# Swapping Side Chains Against an ArsD Family Protein

The target is an arsenic metallochaperone ArsD family protein from Romboutsia.

Target sequence: MKKMKIFESAECTVEQTPGAKKDLELMRVHIILSTLRSNGIDVERYNIVYDKSPFIENKKVYMILEDDGIESLPIIVIDDEVVMVGRYPSRGEFAKLLGISKNILINKQNNGILRYLDM

Starting binder, a 79-residue minibinder: SYIDGYDFKEVIYKGKPVLVLWIVNLELKVLRIYVIDENAKIYMDIPVKSEKPDAKKVKVEADNKTVTIEYEGEEWILR

A model of the two together, with the target as the first chain:
Amino acid sequence: MKKMKIFESAECTVEQTPGAKKDLELMRVHIILSTLRSNGIDVERYNIVYDKSPFIENKKVYMILEDDGIESLPIIVIDDEVVMVGRYPSRGEFAKLLGISKNILINKQNNGILRYLDM
Amino acid sequence: SYIDGYDFKEVIYKGKPVLVLWIVNLELKVLRIYVIDENAKIYMDIPVKSEKPDAKKVKVEADNKTVTIEYEGEEWILR
Repeated sequence: MKKMKIFESAECTVEQTPGAKKDLELMRVHIILSTLRSNGIDVERYNIVYDKSPFIENKKVYMILEDDGIESLPIIVIDDEVVMVGRYPSRGEFAKLLGISKNILINKQNNGILRYLDM
Repeated sequence: SYIDGYDFKEVIYKGKPVLVLWIVNLELKVLRIYVIDENAKIYMDIPVKSEKPDAKKVKVEADNKTVTIEYEGEEWILR
């Protein structure tokens, strides 16, 4: 199984985005990742404030941050290859990047809420 | 992590289906409530007093005029 790693900024804390838009994006990502985990698909998350070692040890991530700064986060990595910079994948993009069926992400439990969050 | 718990309910509010989503935030000590449809996203924060809030115990009802949220014996109304 390919392993996805998401390198995230400090802005992923609610204190920096008390409004509606950022919270809802982070909620969407949380639900997608929880759905993936319940289907045995491993996704690691690293926050630049709390998980500094992965950011230094991954040379590709380090170089992107050095060149483009914090605004390059989030950075999405699959098996040491950077696949997306500067935004979170959509539900369809998560499926494509991981090589899985979109139906895994359209389960009855989460489909209703994800429909609203994708708007 | 600011998502310490959540739940949601799809309700009919002012004649339209909407999603009511609530998220527990322990850092801010609030229950953040979103009401979402195709046209608008609105939110409000309800203070949380418990050290271990439980999103599954939030009760939500709606009708043509209001969304009513009940939690920990208290009630909040969105009109």

Every structure and every verdict on binding below comes from computation; nothing here has been measured at the bench.

## The helix around Ile113 and Tyr116

What happens when the starting binder, our first parent sequence, takes three swaps at once: Leu19 to Gln, Glu38 to Leu and Lys41 to Arg? In the parent sequence, Leu19 on the second strand packs against the target's Ile113 and Tyr116. Glu38 lies along Met119, and Lys41 rests on Leu24. The mutant is predicted to weaken binding sharply, so the parent sequence stays. The model finds no dependable placement for it, leaving no new contacts to read. One likely factor is Gln19, whose polar side chain is a poor match for a greasy patch.

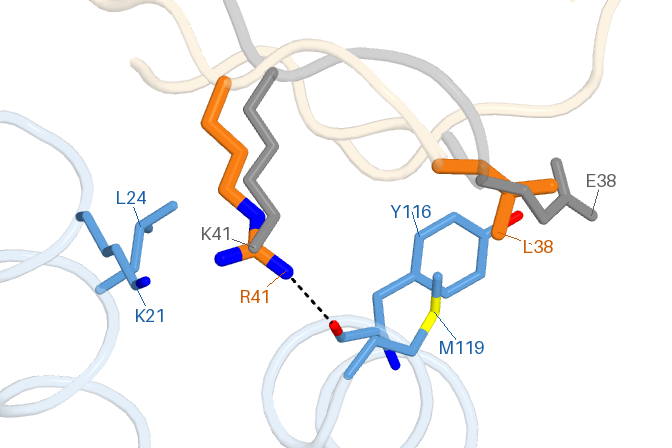
Close-up of Lys41 to Arg and Glu38 to Leu near the target's Lys21, Leu24, Tyr116 and Met119, with the old side chain gray, the new one orange and the target's residues blue. The close-ups each come from a single predicted structure, whose polar contacts are dashed; only those that persist from model to model count as bonds in the text.

Can the same region take Glu10 to Ile, Ile36 to Tyr and Asp37 to Met? Glu10 hydrogen-bonds to the target's Tyr116 and packs on it, Ile36 sits against Leu24 and Tyr116, and Asp37 makes only slight contact with Tyr116 and Met119. Predicted affinity is far lower, and the swaps are dropped. Again the binder has no trustworthy position on the target. Tyr is much bulkier than Ile, so crowding at position 36 may contribute, though three swaps share the blame.

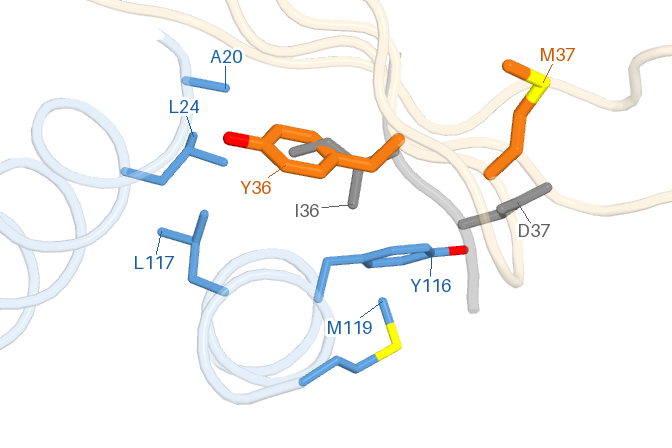
Close-up of Ile36 to Tyr and Asp37 to Met, with the mutant laid onto the earlier design's pose, near the target's Ala20, Leu24, Tyr116, Leu117 and Met119.

Suppose instead that Leu19 becomes Phe, Glu27 becomes Trp and Ala40 becomes Gly. Does the binder gain or lose? Leu19 has the contacts already described, Glu27 only grazes the target's Val14, and Ala40 touches nothing consistently. This mutant scores above the parent sequence and replaces it. Phe19 covers Gly112, Ile113 and Tyr116, while Trp27 and Gly40 make no lasting contact. Elsewhere, Tyr2 now packs on Thr17 and Pro18 and hydrogen-bonds to Asp23, but Glu10 loses its contacts with Tyr116 and Lys41 leaves Leu24. The new Tyr2 contacts may help, although the three swaps cannot be separated.

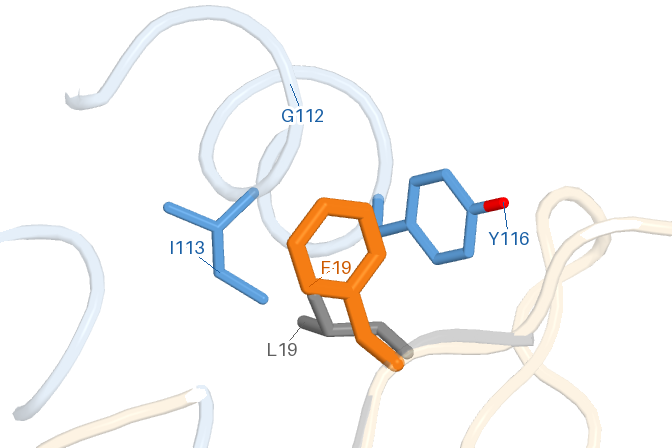
Close-up of Leu19 to Phe near the target's Gly112, Ile113 and Tyr116.

## The first loop and strand, beside Met27

How does the new parent sequence respond to Ile3 to Tyr, Glu10 to Leu and Pro17 to Asn? Ile3, in the opening loop, packs on the target's Met27 and His30. Glu10 now only brushes Tyr116, and Pro17 offers a hydrogen bond to Tyr116 from its backbone. The mutant is predicted to impair binding severely and is set aside. No reliable docked arrangement emerges. Tyr3 is considerably larger than Ile3 and may not fit beside Met27, but the other two swaps could matter as much.

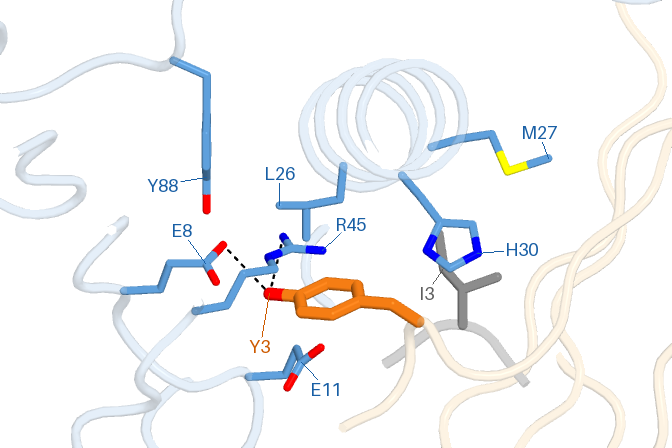
Close-up of Ile3 to Tyr near the target's Glu8, Glu11, Leu26, Met27, His30, Arg45 and Tyr88.

Are gentler changes tolerated here: Tyr2 to Phe, Ile3 to Met and Tyr6 to Trp? Tyr2 packs on the target's Cys12, Thr17, Pro18 and Leu26 and hydrogen-bonds to Asp23. Ile3 holds Met27 and His30, and Tyr6 covers Met27, His30 and Ile31. Even so, the trio scores far below the parent sequence, which is kept. The modelled binder has no settled position. Phe2 lacks the hydroxyl group that Tyr2 has, so the bond to Asp23 cannot be kept; that is one plausible cost among three.

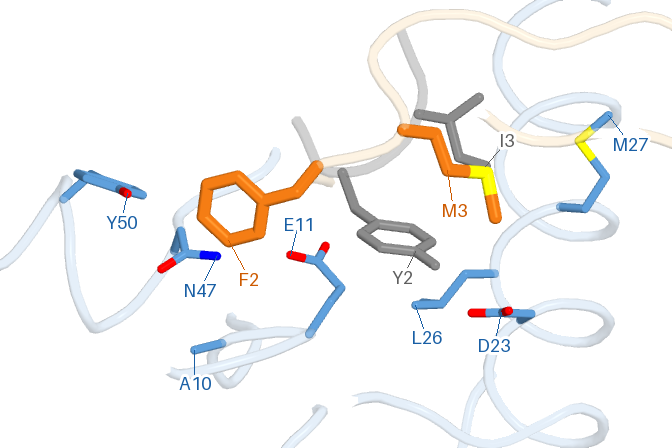
Close-up of Tyr2 to Phe and Ile3 to Met near the target's Ala10, Glu11, Asp23, Leu26, Met27, Asn47 and Tyr50.

What if the swaps are Ile3 to Ser, Tyr34 to Leu and Asn39 to Phe? Ile3 plays the part just described. Tyr34, on the third strand, packs on the target's Ala20, Asp23 and Leu24 and hydrogen-bonds to Asp23, while Asn39 merely skims Met119. Binding is predicted to weaken greatly, and none of the swaps is kept. With no confident placement, the new contacts are unknown. Small, polar Ser3 probably fills the space by Met27 poorly, and Leu34 cannot hydrogen-bond to Asp23.

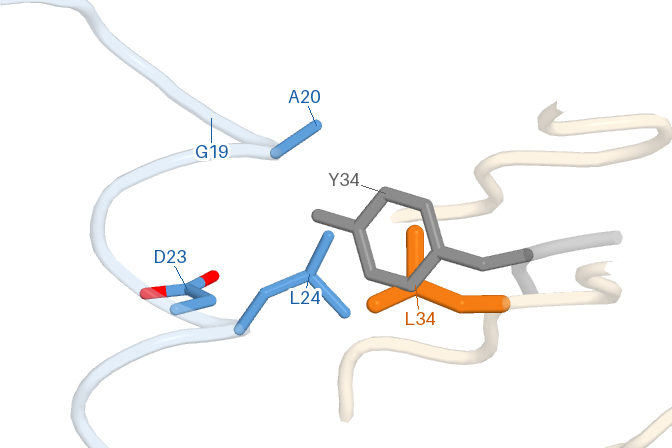
Close-up of Tyr34 to Leu near the target's Gly19, Ala20, Asp23 and Leu24.

## The central strands and the Leu24 edge

Does the parent sequence accept Phe8 to Val, Phe19 to His and Ile42 to Met? Phe8 packs on the target's Ile113, Phe19 covers Gly112, Ile113 and Tyr116, and Ile42 rests on Leu24. The mutant is predicted to diminish binding by a wide margin, so the parent sequence remains. Its docking is too uncertain to interpret. His is more polar than Phe, which may suit it badly to the patch around Ile113.

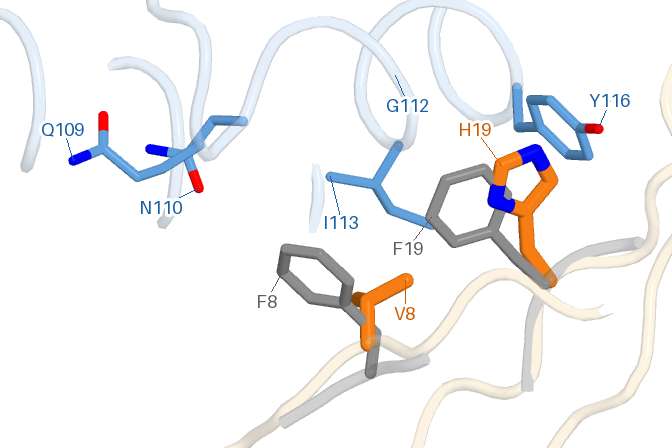
Close-up of Phe19 to His and Phe8 to Val, with the mutant laid onto the earlier design's pose, near the target's Gln109, Asn110, Gly112, Ile113 and Tyr116.

How much rides on one hydroxyl group when Tyr34 to Phe is joined by Glu38 to Asp and Ile42 to Lys? Tyr34 packs on Ala20, Asp23 and Leu24 and hydrogen-bonds to Asp23; Glu38 packs on Tyr116; Ile42 packs on Leu24. Predicted affinity is much lower, and the mutant goes no further. This time the contacts are visible. Phe34 keeps all the packing but loses the hydrogen bond, Asp38 only grazes Tyr116, and Lys42 has no lasting partner. Phe8 gains Asn110, Leu21 gains Ile113 and Trp27 gains Val14, while Tyr2 leaves Thr17, Leu28 leaves Cys12 and Pro17's backbone bond to Tyr116 disappears. The lost bond to Asp23 and the charged Lys42 beside greasy Leu24 are both reasonable suspects.

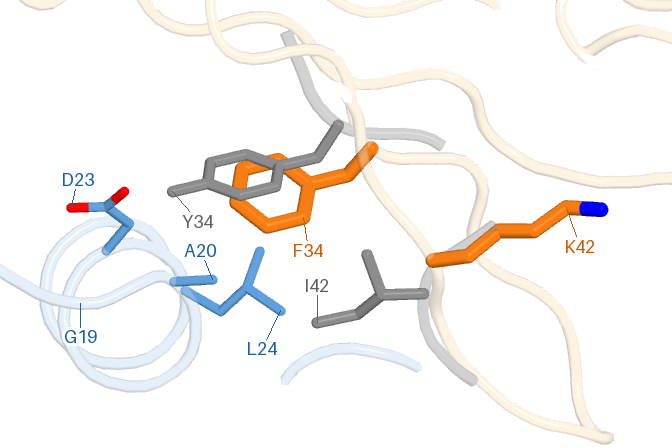
Close-up of Tyr34 to Phe and Ile42 to Lys near the target's Gly19, Ala20, Asp23 and Leu24.

Could more aromatic surface help, with Phe19 to Tyr, Leu21 to Phe and Ile42 to Met? Phe19 spans Gly112, Ile113 and Tyr116, Leu21 touches Met27, and Ile42 touches Leu24. The mutant scores below the parent sequence, which therefore stands. Phe21 reaches Leu24, Met27, Ile113 and Tyr116, but Tyr19 keeps only Tyr116 and Met42 just grazes Ala20. Tyr34's side chain gains a hydrogen bond to the backbone of Ala20 yet leaves Leu24; Ile36 trades Tyr116 for Leu24; and Pro17's backbone bond is lost. The added hydroxyl group may make Tyr19 less at home beside Ile113.

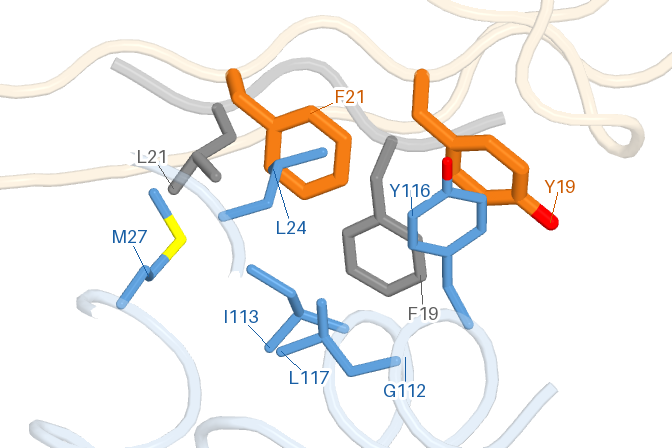
Close-up of Leu21 to Phe and Phe19 to Tyr near the target's Leu24, Met27, Gly112, Ile113, Tyr116 and Leu117.

## From Met27 to the Ala20 and Thr17 edge

What do charge changes do here: Ile3 to Lys, Arg32 to Asp and Asp45 to Asn? Ile3 packs on Met27 and His30, Arg32 hydrogen-bonds to the target's Thr17, and Asp45 only skims Ala20. The mutant is predicted to weaken binding heavily, and the parent sequence is retained. The model cannot place it dependably. Lys3 would bring a positive charge to a spot where Ile3 packs on Met27, a likely but unisolated penalty.

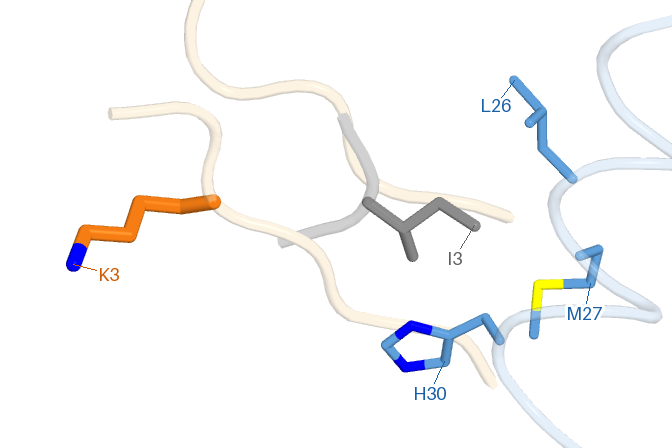
Close-up of Ile3 to Lys, with the mutant laid onto the earlier design's pose, near the target's Leu26, Met27 and His30.

What follows from Phe19 to Leu, Asp45 to Val and Glu61 to Ser? This returns position 19 to its original residue. Phe19 and Asp45 have the contacts given above, and Glu61 has no lasting contact. The mutant is predicted to improve binding and becomes the parent sequence. Leu19 still packs on Ile113 and Tyr116, Val45 now packs on Ala20, and Ser61 stays clear of the target. Tyr6 gains Ile113 but leaves His30, Tyr2 leaves Thr17, and Pro17 loses its backbone bond. Glu10 forms a salt bridge with the target's Arg115 and a hydrogen bond to Tyr116. That pairing of opposite charges may contribute, as may Val45.

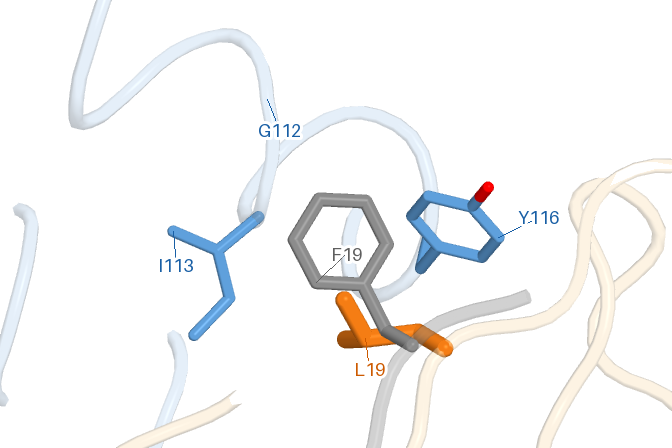
Close-up of Phe19 to Leu near the target's Gly112, Ile113 and Tyr116.

Can swaps largely outside the interface matter, as in Trp22 to His, Leu28 to Asn and Glu74 to Lys? Only Leu28 has firm contacts, with the target's Glu15 and Thr17. The mutant scores above the parent sequence, and all three swaps are carried forward. Asn28 lightly touches Val14, Glu15, Gln16 and Thr17, while His22 and Lys74 remain out of contact. Nothing in these contacts clearly explains the gain.

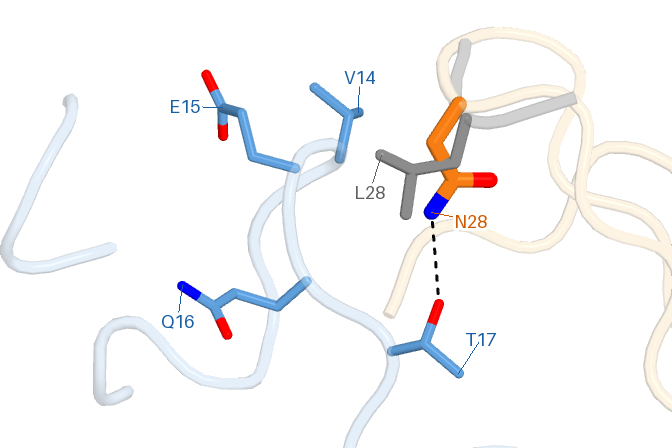
Close-up of Leu28 to Asn near the target's Val14, Glu15, Gln16 and Thr17.

## The Arg115 corner

What does reversing a charge do, when Glu38 to Arg comes with Pro17 to Ile and Asp37 to Met? Glu38 now forms a salt bridge with the target's Arg115 and packs on Tyr116, which Pro17 and Asp37 only graze. Predicted affinity is far lower, leaving the parent sequence in place. Ile17 and Met37 graze Tyr116 as before, and Ile36 gains Leu24. Arg38, however, packs on Arg115 and Tyr116 with its positive charge close to Arg115's own. Repulsion is the likeliest reason.

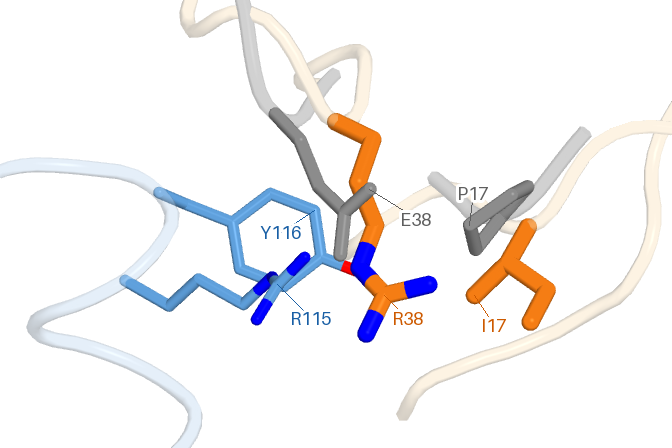
Close-up of Glu38 to Arg and Pro17 to Ile near the target's Arg115 and Tyr116.

Can aromatic bulk replace that charge, with Glu38 to Trp alongside Ser1 to Val and Phe8 to Trp? Glu38 pairs with Arg115, Phe8 packs on Ile113, and Ser1 has no steady partner. The mutant is predicted to impair binding badly and is discarded. Trp38 packs on Arg115 and Tyr116, Trp8 keeps Ile113, and Val1 brushes His30. Trp27 gains Tyr50, but Glu10 loses its salt bridge with Arg115, Asn25 its hydrogen bond to the backbone of Val14, and Arg32 its packing on Thr17. Trp38 cannot supply the negative charge that Glu38 offered Arg115, which may explain part of the drop.

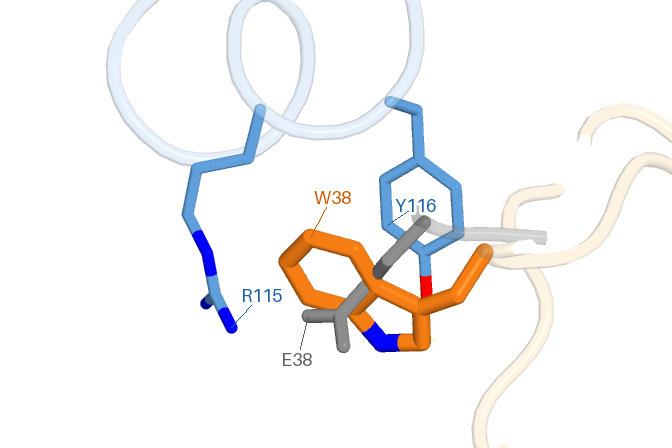
Close-up of Glu38 to Trp near the target's Arg115 and Tyr116.

## Polar and greasy contacts across the sheet

What do three polar contacts contribute, if Tyr6 becomes Phe, Asn25 becomes Asp and Tyr34 becomes Leu? Tyr6 packs on Met27 and Ile113 and hydrogen-bonds to the target's Asn110. Asn25's side chain bonds to the backbone of Val14, and Tyr34 bonds to Asp23 while packing on Ala20, Asp23 and Leu24. Binding is predicted to weaken drastically, so the parent sequence holds. Phe6 packs on Met27, His30 and Ile113, Leu34 keeps Ala20 and Leu24, and Asp25 finds no steady contact. Ile3 gains Leu26 and Ile42 gains Ala20, but Trp27 leaves Val14. Losing three hydrogen bonds together is a sensible explanation, without showing which counts most.

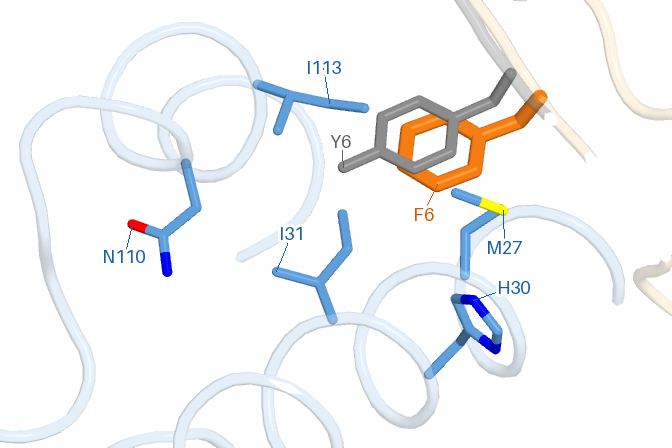
Close-up of Tyr6 to Phe near the target's Met27, His30, Ile31, Asn110 and Ile113.

Where does the binder settle after Phe8 to Trp, Val18 to Glu and Glu38 to Ile? Phe8 packs on Ile113, Val18 barely meets Tyr116, and Glu38 pairs with Arg115 and packs on Tyr116. The mutant scores far below the parent sequence and is not adopted. The binder is modelled in a different pose: Trp8 packs on Gln109, Ile38 only grazes Gly112, and Glu18 has no steady contact. Ile38 cannot form a salt bridge with Arg115, which may loosen this corner.

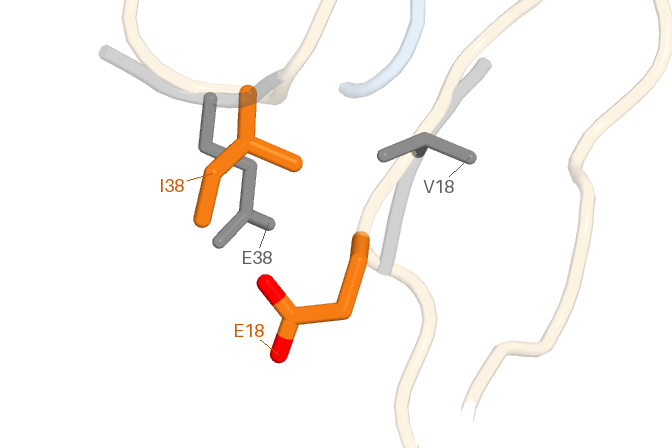
Close-up of Glu38 to Ile and Val18 to Glu, with the old binder laid onto the new pose and no target residue close enough to be drawn.

Do smaller side chains suffice, with Ser1 to Asn, Phe8 to Ile and Glu38 to Ala? Ser1 has no steady contact; Phe8 and Glu38 have the roles just given. The mutant is predicted to diminish binding, though less drastically than the previous one, and the parent sequence survives. Ile8 still packs on Ile113, Ala38 still packs on Tyr116, and Asn1 touches Val14 lightly, but Arg32 leaves Thr17. Uncharged Ala38 cannot pair with Arg115, a probable share of the loss.

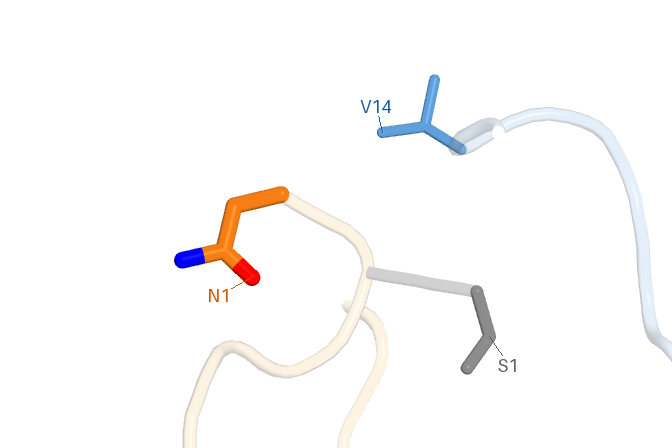
Close-up of Ser1 to Asn, with the old binder laid onto the new pose, near the target's Val14.

What becomes of the greasy center under Tyr6 to Phe, Phe8 to Lys and Leu19 to Val? Tyr6 packs on Met27 and Ile113 and bonds to Asn110, Phe8 packs on Ile113, and Leu19 packs on Ile113 and Tyr116. Predicted affinity falls steeply, and the swaps are rejected. The pose shifts: Phe6 packs on His30, Ile31 and Ser34, Lys8 just brushes Gln109 and Asn110, and Val19 keeps Ile113 alone. A charged Lys is a poor substitute for Phe beside Ile113, probably one cause among several.

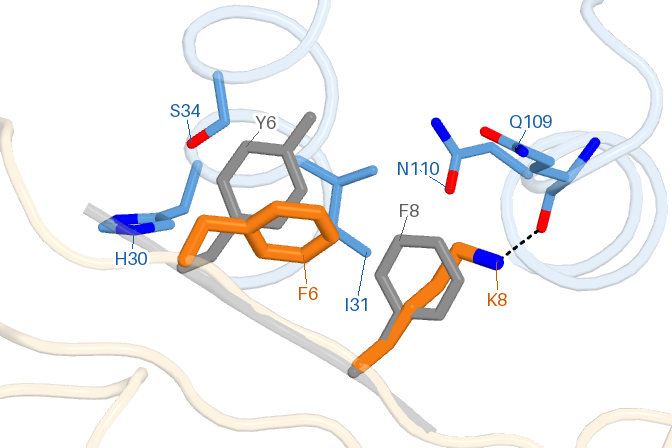
Close-up of Tyr6 to Phe and Phe8 to Lys, with the old binder laid onto the new pose, near the target's His30, Ile31, Ser34, Gln109 and Asn110.

Are conservative swaps safe, when Ile3 to Val and Ile23 to Met accompany Trp27 to Arg? Ile3 packs on Met27 and His30, Ile23 on Met27, and Trp27 on Val14 and Glu15. The mutant is predicted to weaken binding, and the parent sequence is kept. Val3 and Met23 retain their partners, and Leu21 gains Met27. Arg27 only grazes Tyr50, however, and Arg32 leaves Thr17. The loss of Trp27's packing is the clearest change and may be the main cost.

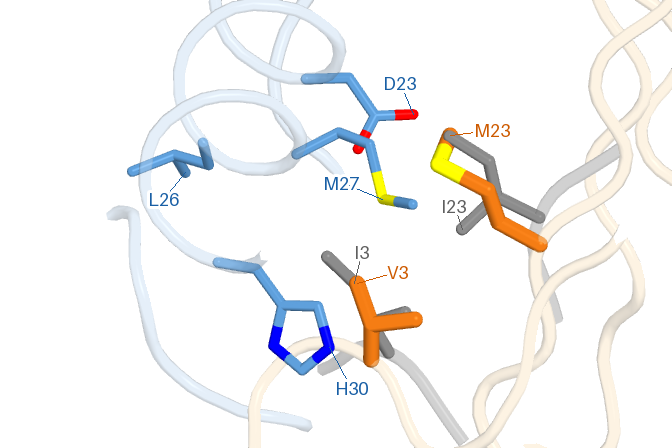
Close-up of Ile3 to Val and Ile23 to Met near the target's Asp23, Leu26, Met27 and His30.

## What this target wants from a binder

The best design overall is the mutant that brought in His22, Asn28 and Lys74, on top of Trp27, Gly40, Val45 and Ser61. It is predicted to bind far more strongly than the starting binder.

Final binder: SYIDGYDFKEVIYKGKPVLVLHIVNLWNKVLRIYVIDENGKIYMVIPVKSEKPDAKKVKVSADNKTVTIEYEGKEWILR

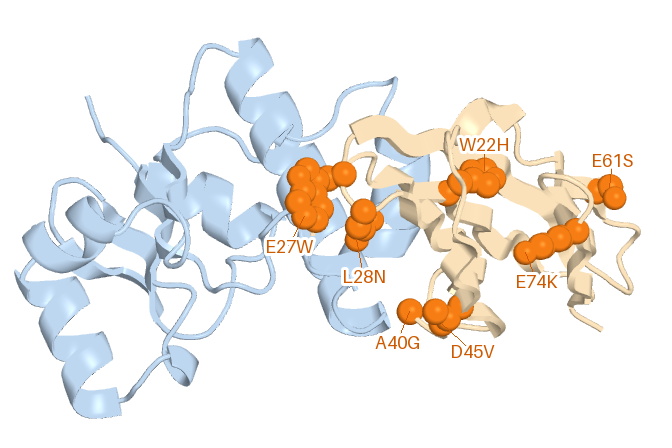
The whole final complex, with the target pale blue, the binder pale orange and the side chains that differ from the start shown as orange spheres.

The predictions favor a greasy center with polar contacts around it. Position 19 wants a greasy side chain that reaches Ile113 and Tyr116: Leu and Phe both appear in favored designs, while mutants with Gln, His, Tyr or Val there all fall behind. Position 8 seems best left as Phe against Ile113, and position 3 as Ile against Met27 and His30. Even Val3 came with a loss, though Trp27 to Arg may account for it.

Tyr34 suits its place by packing near Leu24 while bonding to Asp23; every mutant without it does much worse, always with other swaps present. Tyr6 and Asn25 add polar contacts that also look worth keeping. Near Arg115, Glu38 and Glu10 offer matching negative charge. Every replacement tried at 38 accompanies a decline, and a positive charge there looks especially unwise.

At the edges, Trp27 against Val14 and Val45 against Ala20 belong to the favored design, though neither was tested alone. What to avoid is clearer: polar or charged side chains in the greasy center, and lost partners for Asp23 and Arg115. Because swaps always came in threes, these are leanings rather than proofs.